# Fitting an antibody to a DUF3006 domain

A glutamate sits in a tight turn between two strands of the target, a DUF3006 domain-containing protein from Coriobacteriales. The binder is an antibody Fv, made of heavy and light variable domains.

Target sequence: MRGIVDRIEEGYAVVEHDDLTFSDIPLRELSPEIAQGDCIHLVDGRWTIDRNRTESRKRHITEKMRQLFRES

Starting binder: VH: QVQLQESGPGLVKPSETLSLTCAVSGYSISSRYFWGWIRQPPGKGLEWIGSIYHRGSPNYNPSLKSRVTISVDTSKNQFSLKLSSVTAADTAVYYCAGHDIRDTEIDNWGQGTLVTVSS VL: QSVLTQPPSVSAAPGQKVTISCSGSSSNIGSREVSWYQQLPGTAPKKLIYDNNKRPSGIPDRFSGSKSGTSATLGITGLQTGDEADYYCGTSDRNIGRVFGGGTKLEIK

Folding the sequences together gives this model.
């Protein structure tokens, strides 16, 4: 199961999954360095940051924002 | 429409426990809200005390964590604050609040109640 | 000191505009969404802006918000005497939970 951290508030992370559903996951169940925009997946029953997917998503967003600025 | 109303003693003696209750109407306390407390000393700014997610463990401001308990009474649709070992520095208007982690436009505050710590 | 820094006061004439700054860090504004609150004298705070730049229903478009880096800004145009209030920024902090700025008193002269 995979998801993207949408926001973090008051000890919880709101995670959007691939099927567009949401989960509220306590921060104690996530990596201490978890941040908004991180991609996560279940590995052996534990939520883990998918660092490759997180970096790929960050690059894609950055490139899309540069394209939008050029086209405006 | 969600409404919140604080209640409790307006005067508390030093070293005693400040105890407040927030009554919630128009919405279930078991919903996906953070139910929390914010205080404001007279003439000063806002300080978050802590919150509880409907069925989760409470989260507290580290500066107050050792003295704070927030709990929920689902049968009465209420949540509460206890702040132990109070001093004059705890004199403030106390607000209860509920906000939706997913619909972030929603942020409902009570009217506030002044609690004075004095002998 | 507040975790988020705001000017203690700002002032302007009716009809003019002001901006109120809110300065934080990477543990809060830099990685979290910012809200703004208006507190009229003797009342509870009321949310003016959520998710950095969105207005709740009933908030006029002369209130605006923005965020850049670790700072946020509230803009108010067409100032009215009823805008005289204290204004607070708020967000979440990785280490604390919910945090607020120290507040800015807006005086309409």
């Amino acid at each position: 199961m995979r998801g993207i951290v949408d926001r973090i508030e008051e000890g919880y992370a709101v995670v959007e999954h691939d099927d567009l559903t949401f989960s509220d996951i306590p921060l104690r169940e996530l990596s201490p360095e978890i941040a908004q925009g991180d991609c996560i997946h279940l590995v052996d029953g534990r939520w883990t940051i998918d660092r490759n997917r997180t970096e790929s998503r960050k690059r894609h967003i950055t490139e899309k924002m540069r394209q939008l600025f050029r086209e405006s | 429409q969600v409404q919140l109303q604080e209640s409790g003693p307006g005067l508390v003696k030093p070293s005693e426990t400040l105890s407040l209750t927030c009554a919630v109407s128009g919405y279930s306390i078991s919903s996906r809200y953070f139910w929390g407390w914010i205080r404001q000393p007279p003439g000063k700014g806002l300080e978050w005390i802590g919150s509880i997610y409907h069925r989760g463990s409470p989260n507290y401001n580290p500066s107050l964590k050792s003295r704070v308990t927030i709990s929920v009474d689902t049968s009465k649709n209420q949540f509460s604050l206890k702040l132990s070992s109070v001093t004059a520095a705890d004199t403030a208007v106390y607000y209860c609040a509920g906000h939706d982690i997913r619909d972030t436009e929603i942020d409902n505050w009570g009217q506030g109640t002044l609690v004075t710590v004095s002998s | 000191q507040s975790v988020l820094t705001q000017p203690p006061s700002v002032s302007a004439a009716p009809g003019q505009k002001v901006t109120i700054s809110c300065s934080g860090s990477s543990s809060n504004i830099g990685s979290r969404e910012v809200s703004w609150y208006q507190q009229l004298p003797g009342t509870a705070p009321k949310k003016l802006i959520y998710d950095n730049n969105k207005r709740p229903s009933g908030i006029p478009d002369r209130f605006s918000g923005s965020k850049s880096g670790t700072s946020a800004t509230l803009g108010i145009t067409g100032l009215q005497t009823g805008d005289e209030a204290d204004y607070y920024c708020g967000t979440s902090d990785r280490n604390i939970g919910r945090v607020f700025g120290g507040g800015t008193k807006l005086e309409i002269k």

Structures and outcomes alike are computed, not measured: each effect comes from comparing predicted interfaces. Numbering runs sequentially along each chain. Residues marked heavy or light belong to the binder, and all others to the target. Each trial mutates the template, the best design so far.

## Light CDR1 and the Arg7 edge

Is complex formation predicted to be favoured or disfavoured by heavy Glu105Asp with light Glu33Phe? Strongly favoured. The starting design has no reliable docking position, but now light Phe33 lies against Arg7 and Gln36, whose long side chains suit a flat ring. Heavy Asp105, in CDR3, makes no lasting contact. The ring is the likelier cause, though neither mutation is tested alone. Both enter the template.

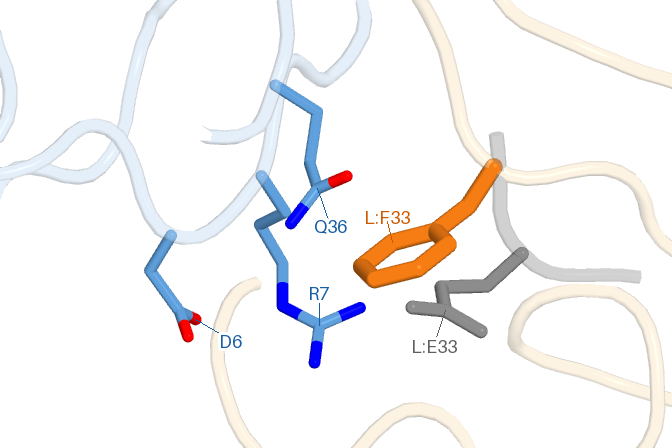
Light Glu33Phe beside Asp6, Arg7 and Gln36, with the old side chain gray, the new one orange and target residues blue. Only one of the repeated predictions is pictured each time, with dashes for its possible hydrogen bonds; the text goes by what most predictions agree on, which may be fewer bonds.

Following light Phe33Leu and light Ser92Trp, how does predicted binding compare with the template's? It is far worse. Light Leu33 only grazes Arg7 and Glu9. In CDR3, light Trp92 presses on Glu10, Gly11 and Leu27, where serine made only glancing contacts. Light Arg98 stops packing on Glu10, and light Ser31 loses Ala35 and Gln36, so the added bulk may displace useful neighbours.

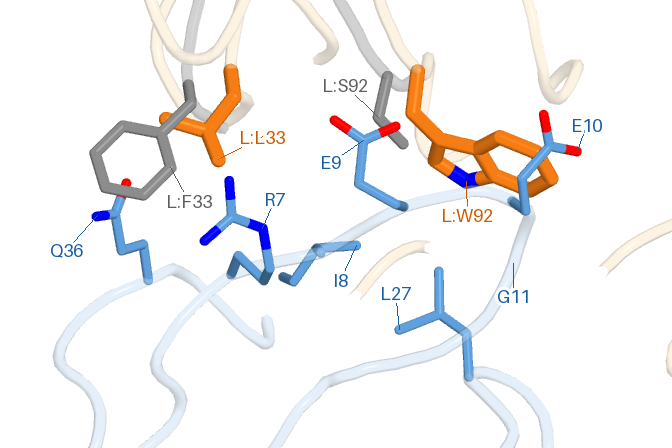
Light Phe33Leu and light Ser92Trp with target residues including Arg7, Glu10, Leu27 and Gln36.

## Around the Glu10 turn

Do heavy Phe34Thr and heavy Ile101Tyr help or harm predicted binding? They harm it greatly, leaving no dependable pose. In the template, heavy Phe34 in CDR1 covers Glu9, Glu10 and Tyr12, while heavy Ile101 in CDR3 rests on Glu9, Val14 and Asp24. Threonine may cover too little, or tyrosine may be too bulky.

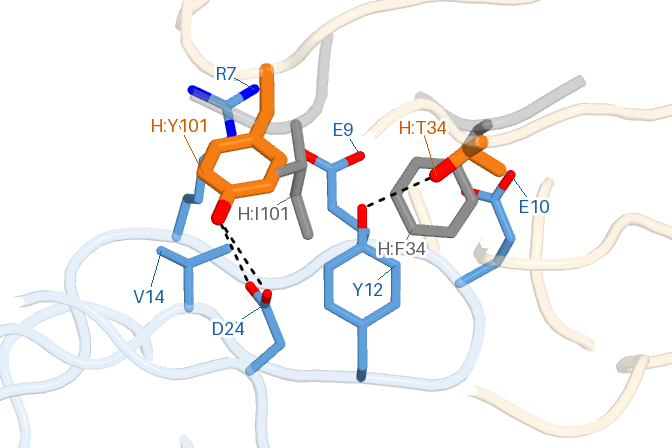
Heavy Phe34Thr and heavy Ile101Tyr near Glu9, Glu10, Tyr12, Val14 and Asp24.

Is the variant with heavy Tyr53Val and light Arg98Tyr predicted to bind more strongly? No, much more weakly, and its placement becomes uncertain. Heavy Tyr53, in CDR2, packs against Tyr12 and hydrogen-bonds to Asp24, while light Arg98 forms a salt bridge with Glu10. Valine cannot supply that hydrogen bond, nor tyrosine the charge, so either could explain the drop.

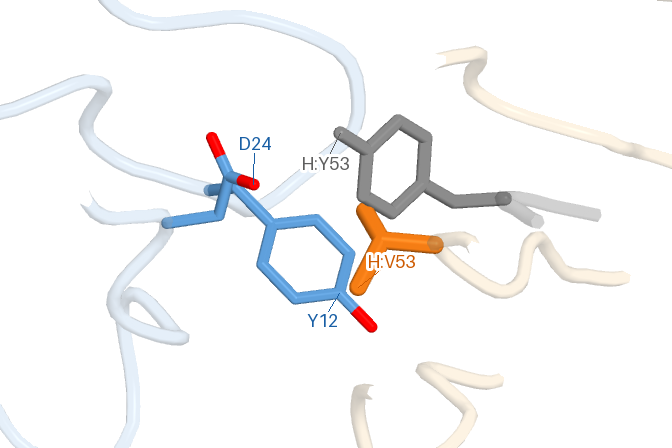
Heavy Tyr53Val beside Tyr12 and Asp24.

Does the version with heavy Phe34Leu and light Gly97Asp improve on the template's predicted binding? No, it declines sharply, with no settled pose. The heavy-chain ring over Glu9, Glu10 and Tyr12 is gone. Light Gly97, in CDR3, has no stable contact to lose, but aspartate there brings negative charge towards an acidic turn and may be repelled.

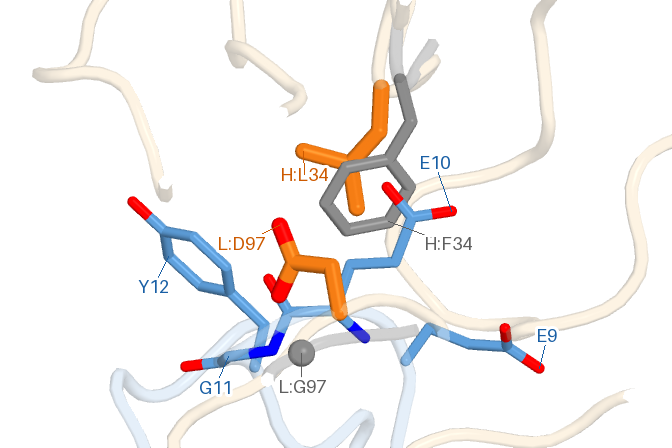
Heavy Phe34Leu and light Gly97Asp, overlaid on the earlier pose, with Glu9, Glu10, Gly11 and Tyr12.

Do heavy Phe34Ile and light Phe33Tyr favour or disfavour the modelled complex? They favour it. Heavy Ile34 keeps Glu9 and Glu10 but releases Tyr12. Light Tyr33 preserves the packing on Arg7 and Gln36 and adds a hydrogen bond from its backbone to Gln36. Heavy Thr104 gains contact with Glu9, while heavy Arg32 loses its salt bridge to Asp24 and heavy Arg102 leaves Phe22. These exchanges do not clearly explain the gain. Both mutations join the template.

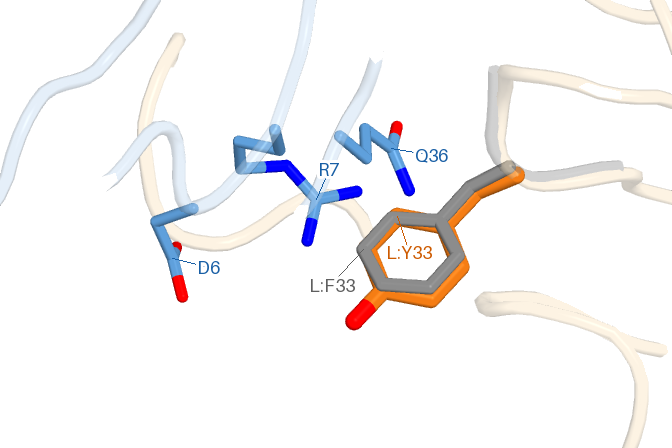
Light Phe33Tyr beside Asp6, Arg7 and Gln36.

## The flanking strands and loops

After heavy Arg102Tyr and light Ser31Trp, how does expected binding compare? It is much worse, and no convincing pose emerges. Heavy Arg102, in CDR3, lies on Val14 and pairs its charge with Asp24, which tyrosine cannot do. Light Ser31, in CDR1, touches Ala35 and bonds backbone to backbone with Gln36, a close approach that tryptophan might obstruct.

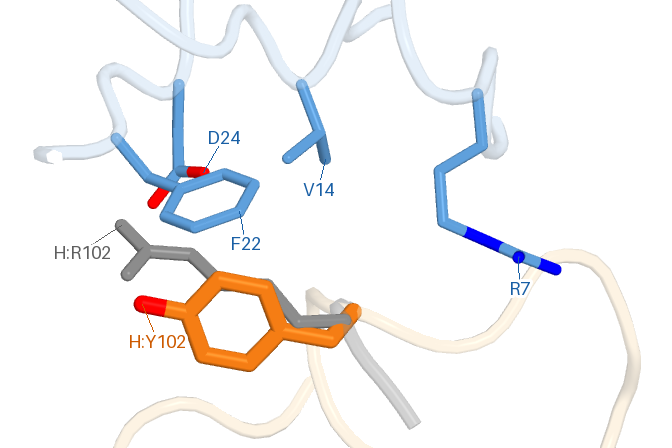
Heavy Arg102Tyr, overlaid on the earlier pose, with Arg7, Val14, Phe22 and Asp24.

Does combining heavy Ser51Pro with light Arg32Pro help or harm in the prediction? It harms severely, and the binder finds no reliable position. Heavy Ser51, in CDR2, hydrogen-bonds to Glu10. Light Arg32, in CDR1, packs on Ile8 and hydrogen-bonds to the backbone of Ile34. Proline cannot donate either bond and may also distort these segments.

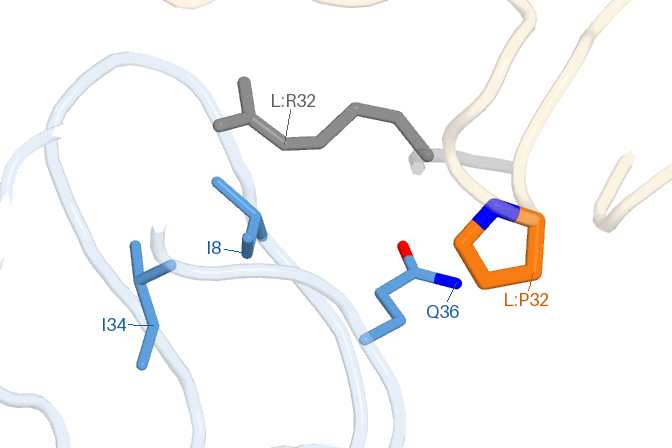
Light Arg32Pro, overlaid on the earlier pose, with Ile8, Ile34 and Gln36.

Is the variant with light Tyr33Phe and light Gly97Pro expected to bind more strongly? Yes, it appears to. Light Phe33 still packs on Arg7 and Gln36, though without the hydrogen bond. Where glycine made no lasting contact, light Pro97 packs on Glu10 and bonds with it backbone to backbone, perhaps because proline holds the loop in a suitable shape.

Heavy Trp48, in the framework, now also packs on Glu10, heavy Asn59 bonds to Arg28, and heavy Ile34 trades Glu9 for Tyr12. Light Ser31 gives up its packing on Ala35 and its bond to Gln36. Both mutations are carried forward.

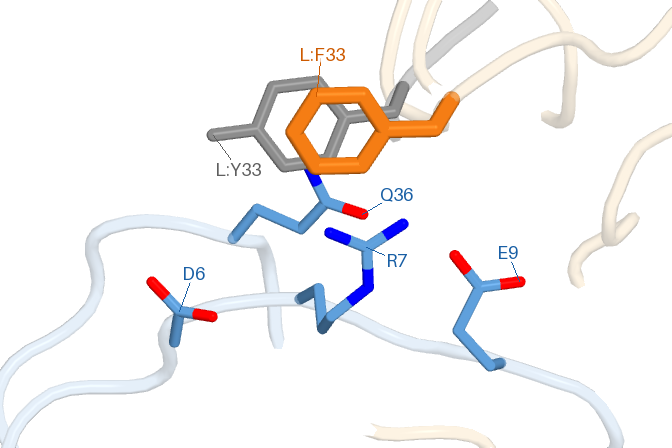
Light Tyr33Phe with Asp6, Arg7, Glu9 and Gln36.

## Heavy CDR2 and the surrounding loops

Compared with the template, has predicted binding improved with heavy Pro58Phe and light Ser31Gly? No, it has fallen steeply, and the pose is uncertain. Heavy Pro58 only brushes Arg28, and light Ser31 only brushes Gln36. Such faint contacts do not explain the loss, though altered loop shapes might.

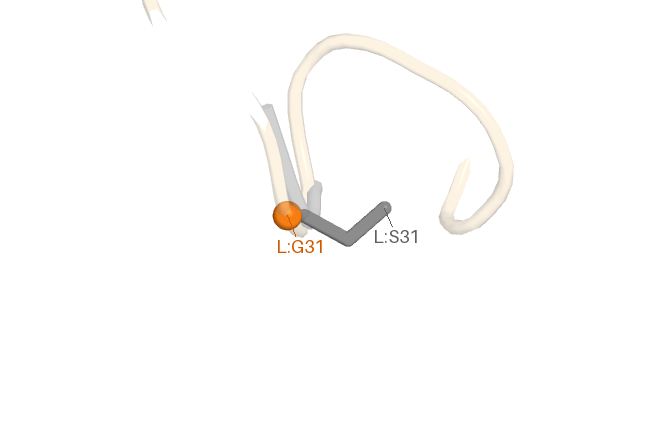
Light Ser31Gly, overlaid on the earlier pose, with no target residue close enough to draw.

Is the computed association favoured or disfavoured by heavy Ser51Leu with light Arg32His? Heavily disfavoured. The binder moves to another site, with heavy Leu51 on Leu68 and light His32 skimming Gln67 and Arg70. The serine's hydrogen bond to Glu10 and the arginine's packing on Ile8 are lost. Leucine is probably a poor neighbour for an enclosed carboxylate.

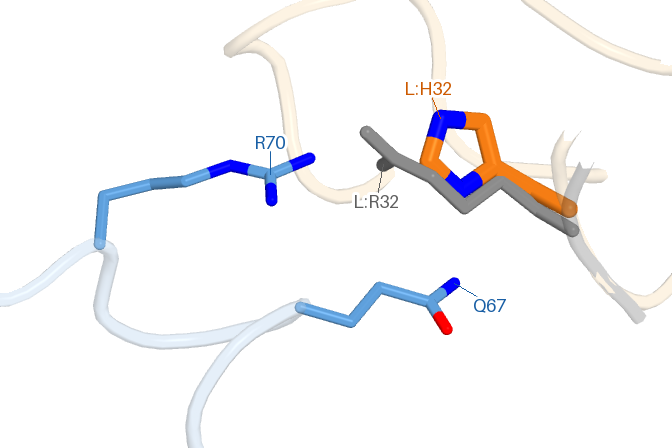
Light Arg32His near Gln67 and Arg70, with the old binder overlaid on the new pose.

With heavy Gly56Met and light Ser92Trp, how does modelled binding compare? It is far worse, and the binder docks differently. The original small residues sit lightly against the target, heavy Gly56 by Tyr12 and light Ser92 by Ile8 and Glu10. Now heavy Met56 lies on Ile8, and light Trp92 packs on Glu9 and hydrogen-bonds to it. The original arrangement may lack room for them.

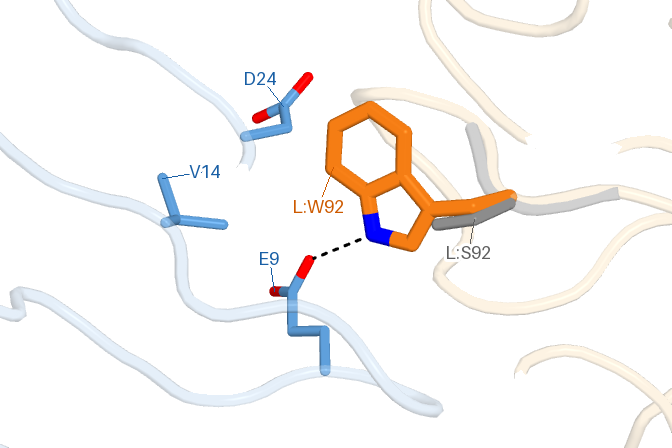
Light Ser92Trp near Glu9, Val14 and Asp24, with the old binder overlaid on the new pose.

Are heavy Ile101Trp and light Arg32Gln predicted to help or harm? They do considerable harm, leaving no trustworthy pose. Heavy Ile101 nestles among Glu9, Tyr12, Val14 and Asp24, and tryptophan, like tyrosine earlier, may not fit. Light Gln32 also replaces the long, charged side chain resting on Ile8, so the cause stays ambiguous.

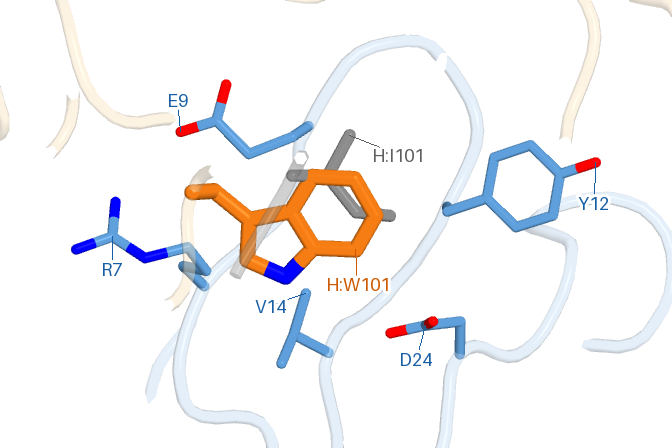
Heavy Ile101Trp among Arg7, Glu9, Tyr12, Val14 and Asp24.

Is stronger binding predicted for heavy Asn59Met with heavy Arg102Gly? No, it appears much weaker, in a different pose. Heavy Asn59 had hydrogen-bonded to Arg28 and the Glu10 backbone, whereas methionine simply packs on Glu9. Heavy Arg102 had covered Val14 and Phe22 and paired with Asp24, whereas glycine just grazes Arg28. Losing these polar anchors plausibly unseats the binder.

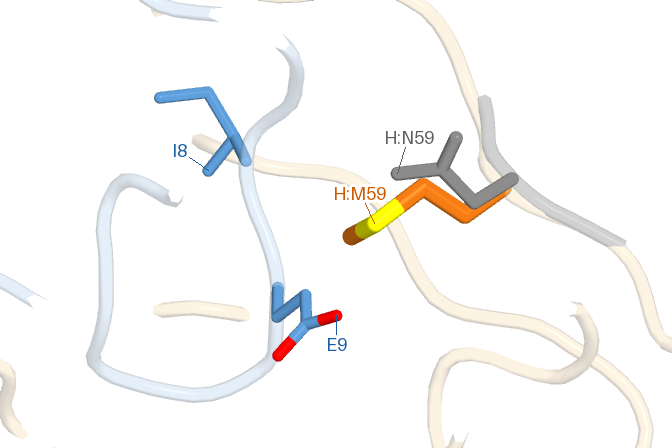
Heavy Asn59Met near Ile8 and Glu9, with the old binder overlaid on the new pose.

Does the version with heavy Ser57Gly and light Arg32Glu show better computed binding? No, it drops a long way, with no clear docking position. Heavy Ser57 has only slight contact with Tyr12 and Arg28. Replacing light Arg32 reverses the charge beside Ile8, near acidic Glu9. Repulsion may contribute, but variants with neutral replacements also fare badly, suggesting that arginine's reach matters too.

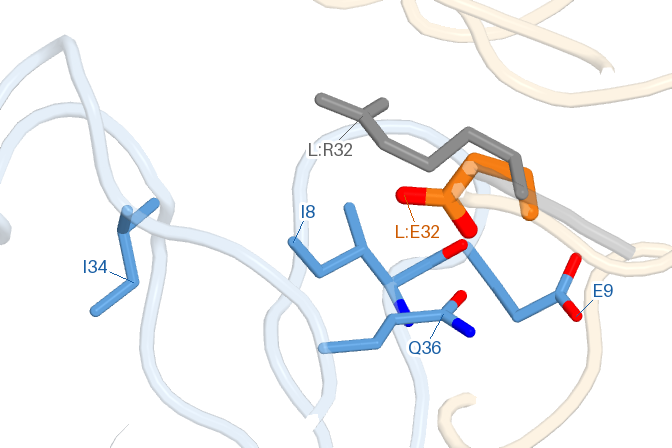
Light Arg32Glu, overlaid on the earlier pose, with Ile8, Glu9, Ile34 and Gln36.

## Contacts with Arg7 and Glu10

Do heavy Ser57Asp and light Asp51Gln favour or disfavour the predicted complex? They disfavour it. Heavy Asp57 stays at the fringe of Tyr12 and Arg28. In CDR2, light Gln51 removes a like charge near Glu9 but forfeits the salt bridge to Arg7. That arginine exchanges its bond with heavy Thr104 for the backbones of heavy Ile101 and heavy Arg102. Heavy Arg102 leaves Val14, and light Pro97 loses its bond to Glu10. The salt bridge seems worth the nearby repulsion.

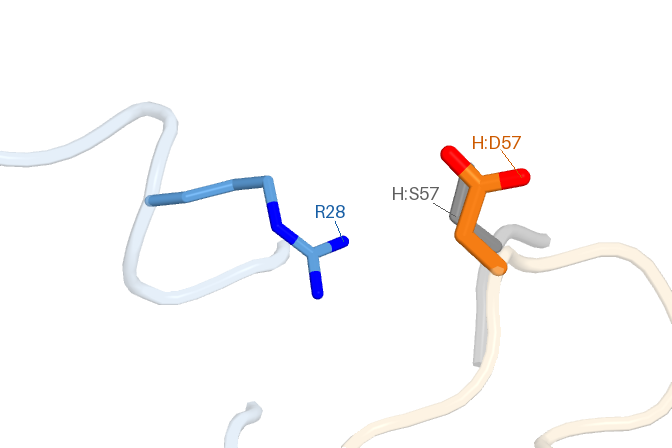
Heavy Ser57Asp beside Arg28.

Following heavy Ile34Leu and light Pro97Gly, how does predicted binding compare with the template's? It is much worse. Heavy Leu34 keeps Glu10 but swaps Tyr12 for Glu9. Light Gly97 loses the proline's packing and backbone bond to Glu10, and heavy Trp48 no longer hydrogen-bonds there, suggesting a looser grip on the turn. A pose does survive, unlike in the earlier heavy Leu34 variant, which differs only in having light Asp97.

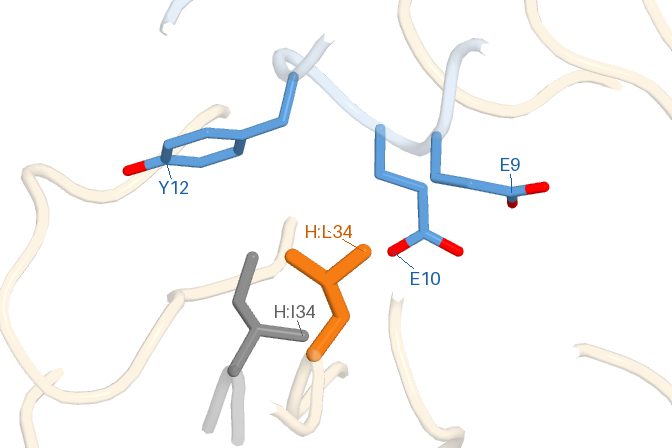
Heavy Ile34Leu beside Glu9, Glu10 and Tyr12.

## What this target wants

The best design carries heavy Phe34Ile, heavy Glu105Asp, light Glu33Phe and light Gly97Pro. Its predicted binding is far better than the starting design's, although the modelled interface is only moderately confident.

Final binder: VH: QVQLQESGPGLVKPSETLSLTCAVSGYSISSRYIWGWIRQPPGKGLEWIGSIYHRGSPNYNPSLKSRVTISVDTSKNQFSLKLSSVTAADTAVYYCAGHDIRDTDIDNWGQGTLVTVSS VL: QSVLTQPPSVSAAPGQKVTISCSGSSSNIGSRFVSWYQQLPGTAPKKLIYDNNKRPSGIPDRFSGSKSGTSATLGITGLQTGDEADYYCGTSDRNIPRVFGGGTKLEIK

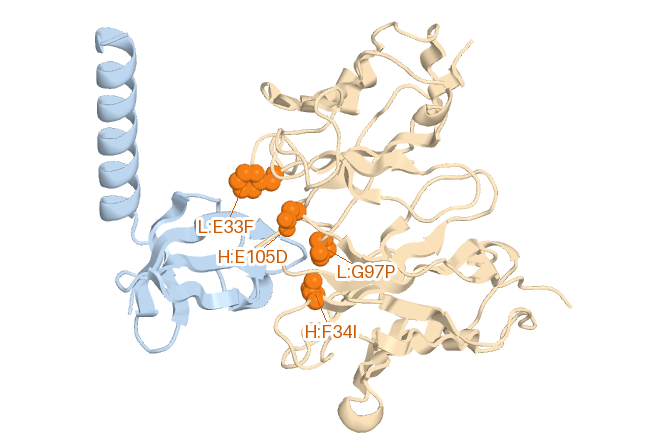
The whole final complex, with the target pale blue, the binder pale orange and side chains that differ from the start as orange spheres.

Because mutations come in pairs, individual preferences remain inferences. The predictions favour enclosing Glu10 with hydrogen-bonding side chains at heavy Trp48, Ser51, Asn59 and His99, a positive charge at light Arg98, and close packing from heavy Ile34 and light Pro97.

Across Tyr12, Val14, Phe22 and Asp24, they favour a compact hydrophobe at heavy Ile101, a hydrogen-bonding ring at heavy Tyr53 and a long cation at heavy Arg102. Arg7 suits an aromatic ring at light position 33, an acid at light Asp51 and a hydroxyl at heavy Thr104, while Ile8 suits the long side chain of light Arg32.

The predictions discourage large rings at heavy position 101 or light position 92, an acid at light position 97, and removing the charged or hydrogen-bonding partners of Arg7, Glu10 and Asp24.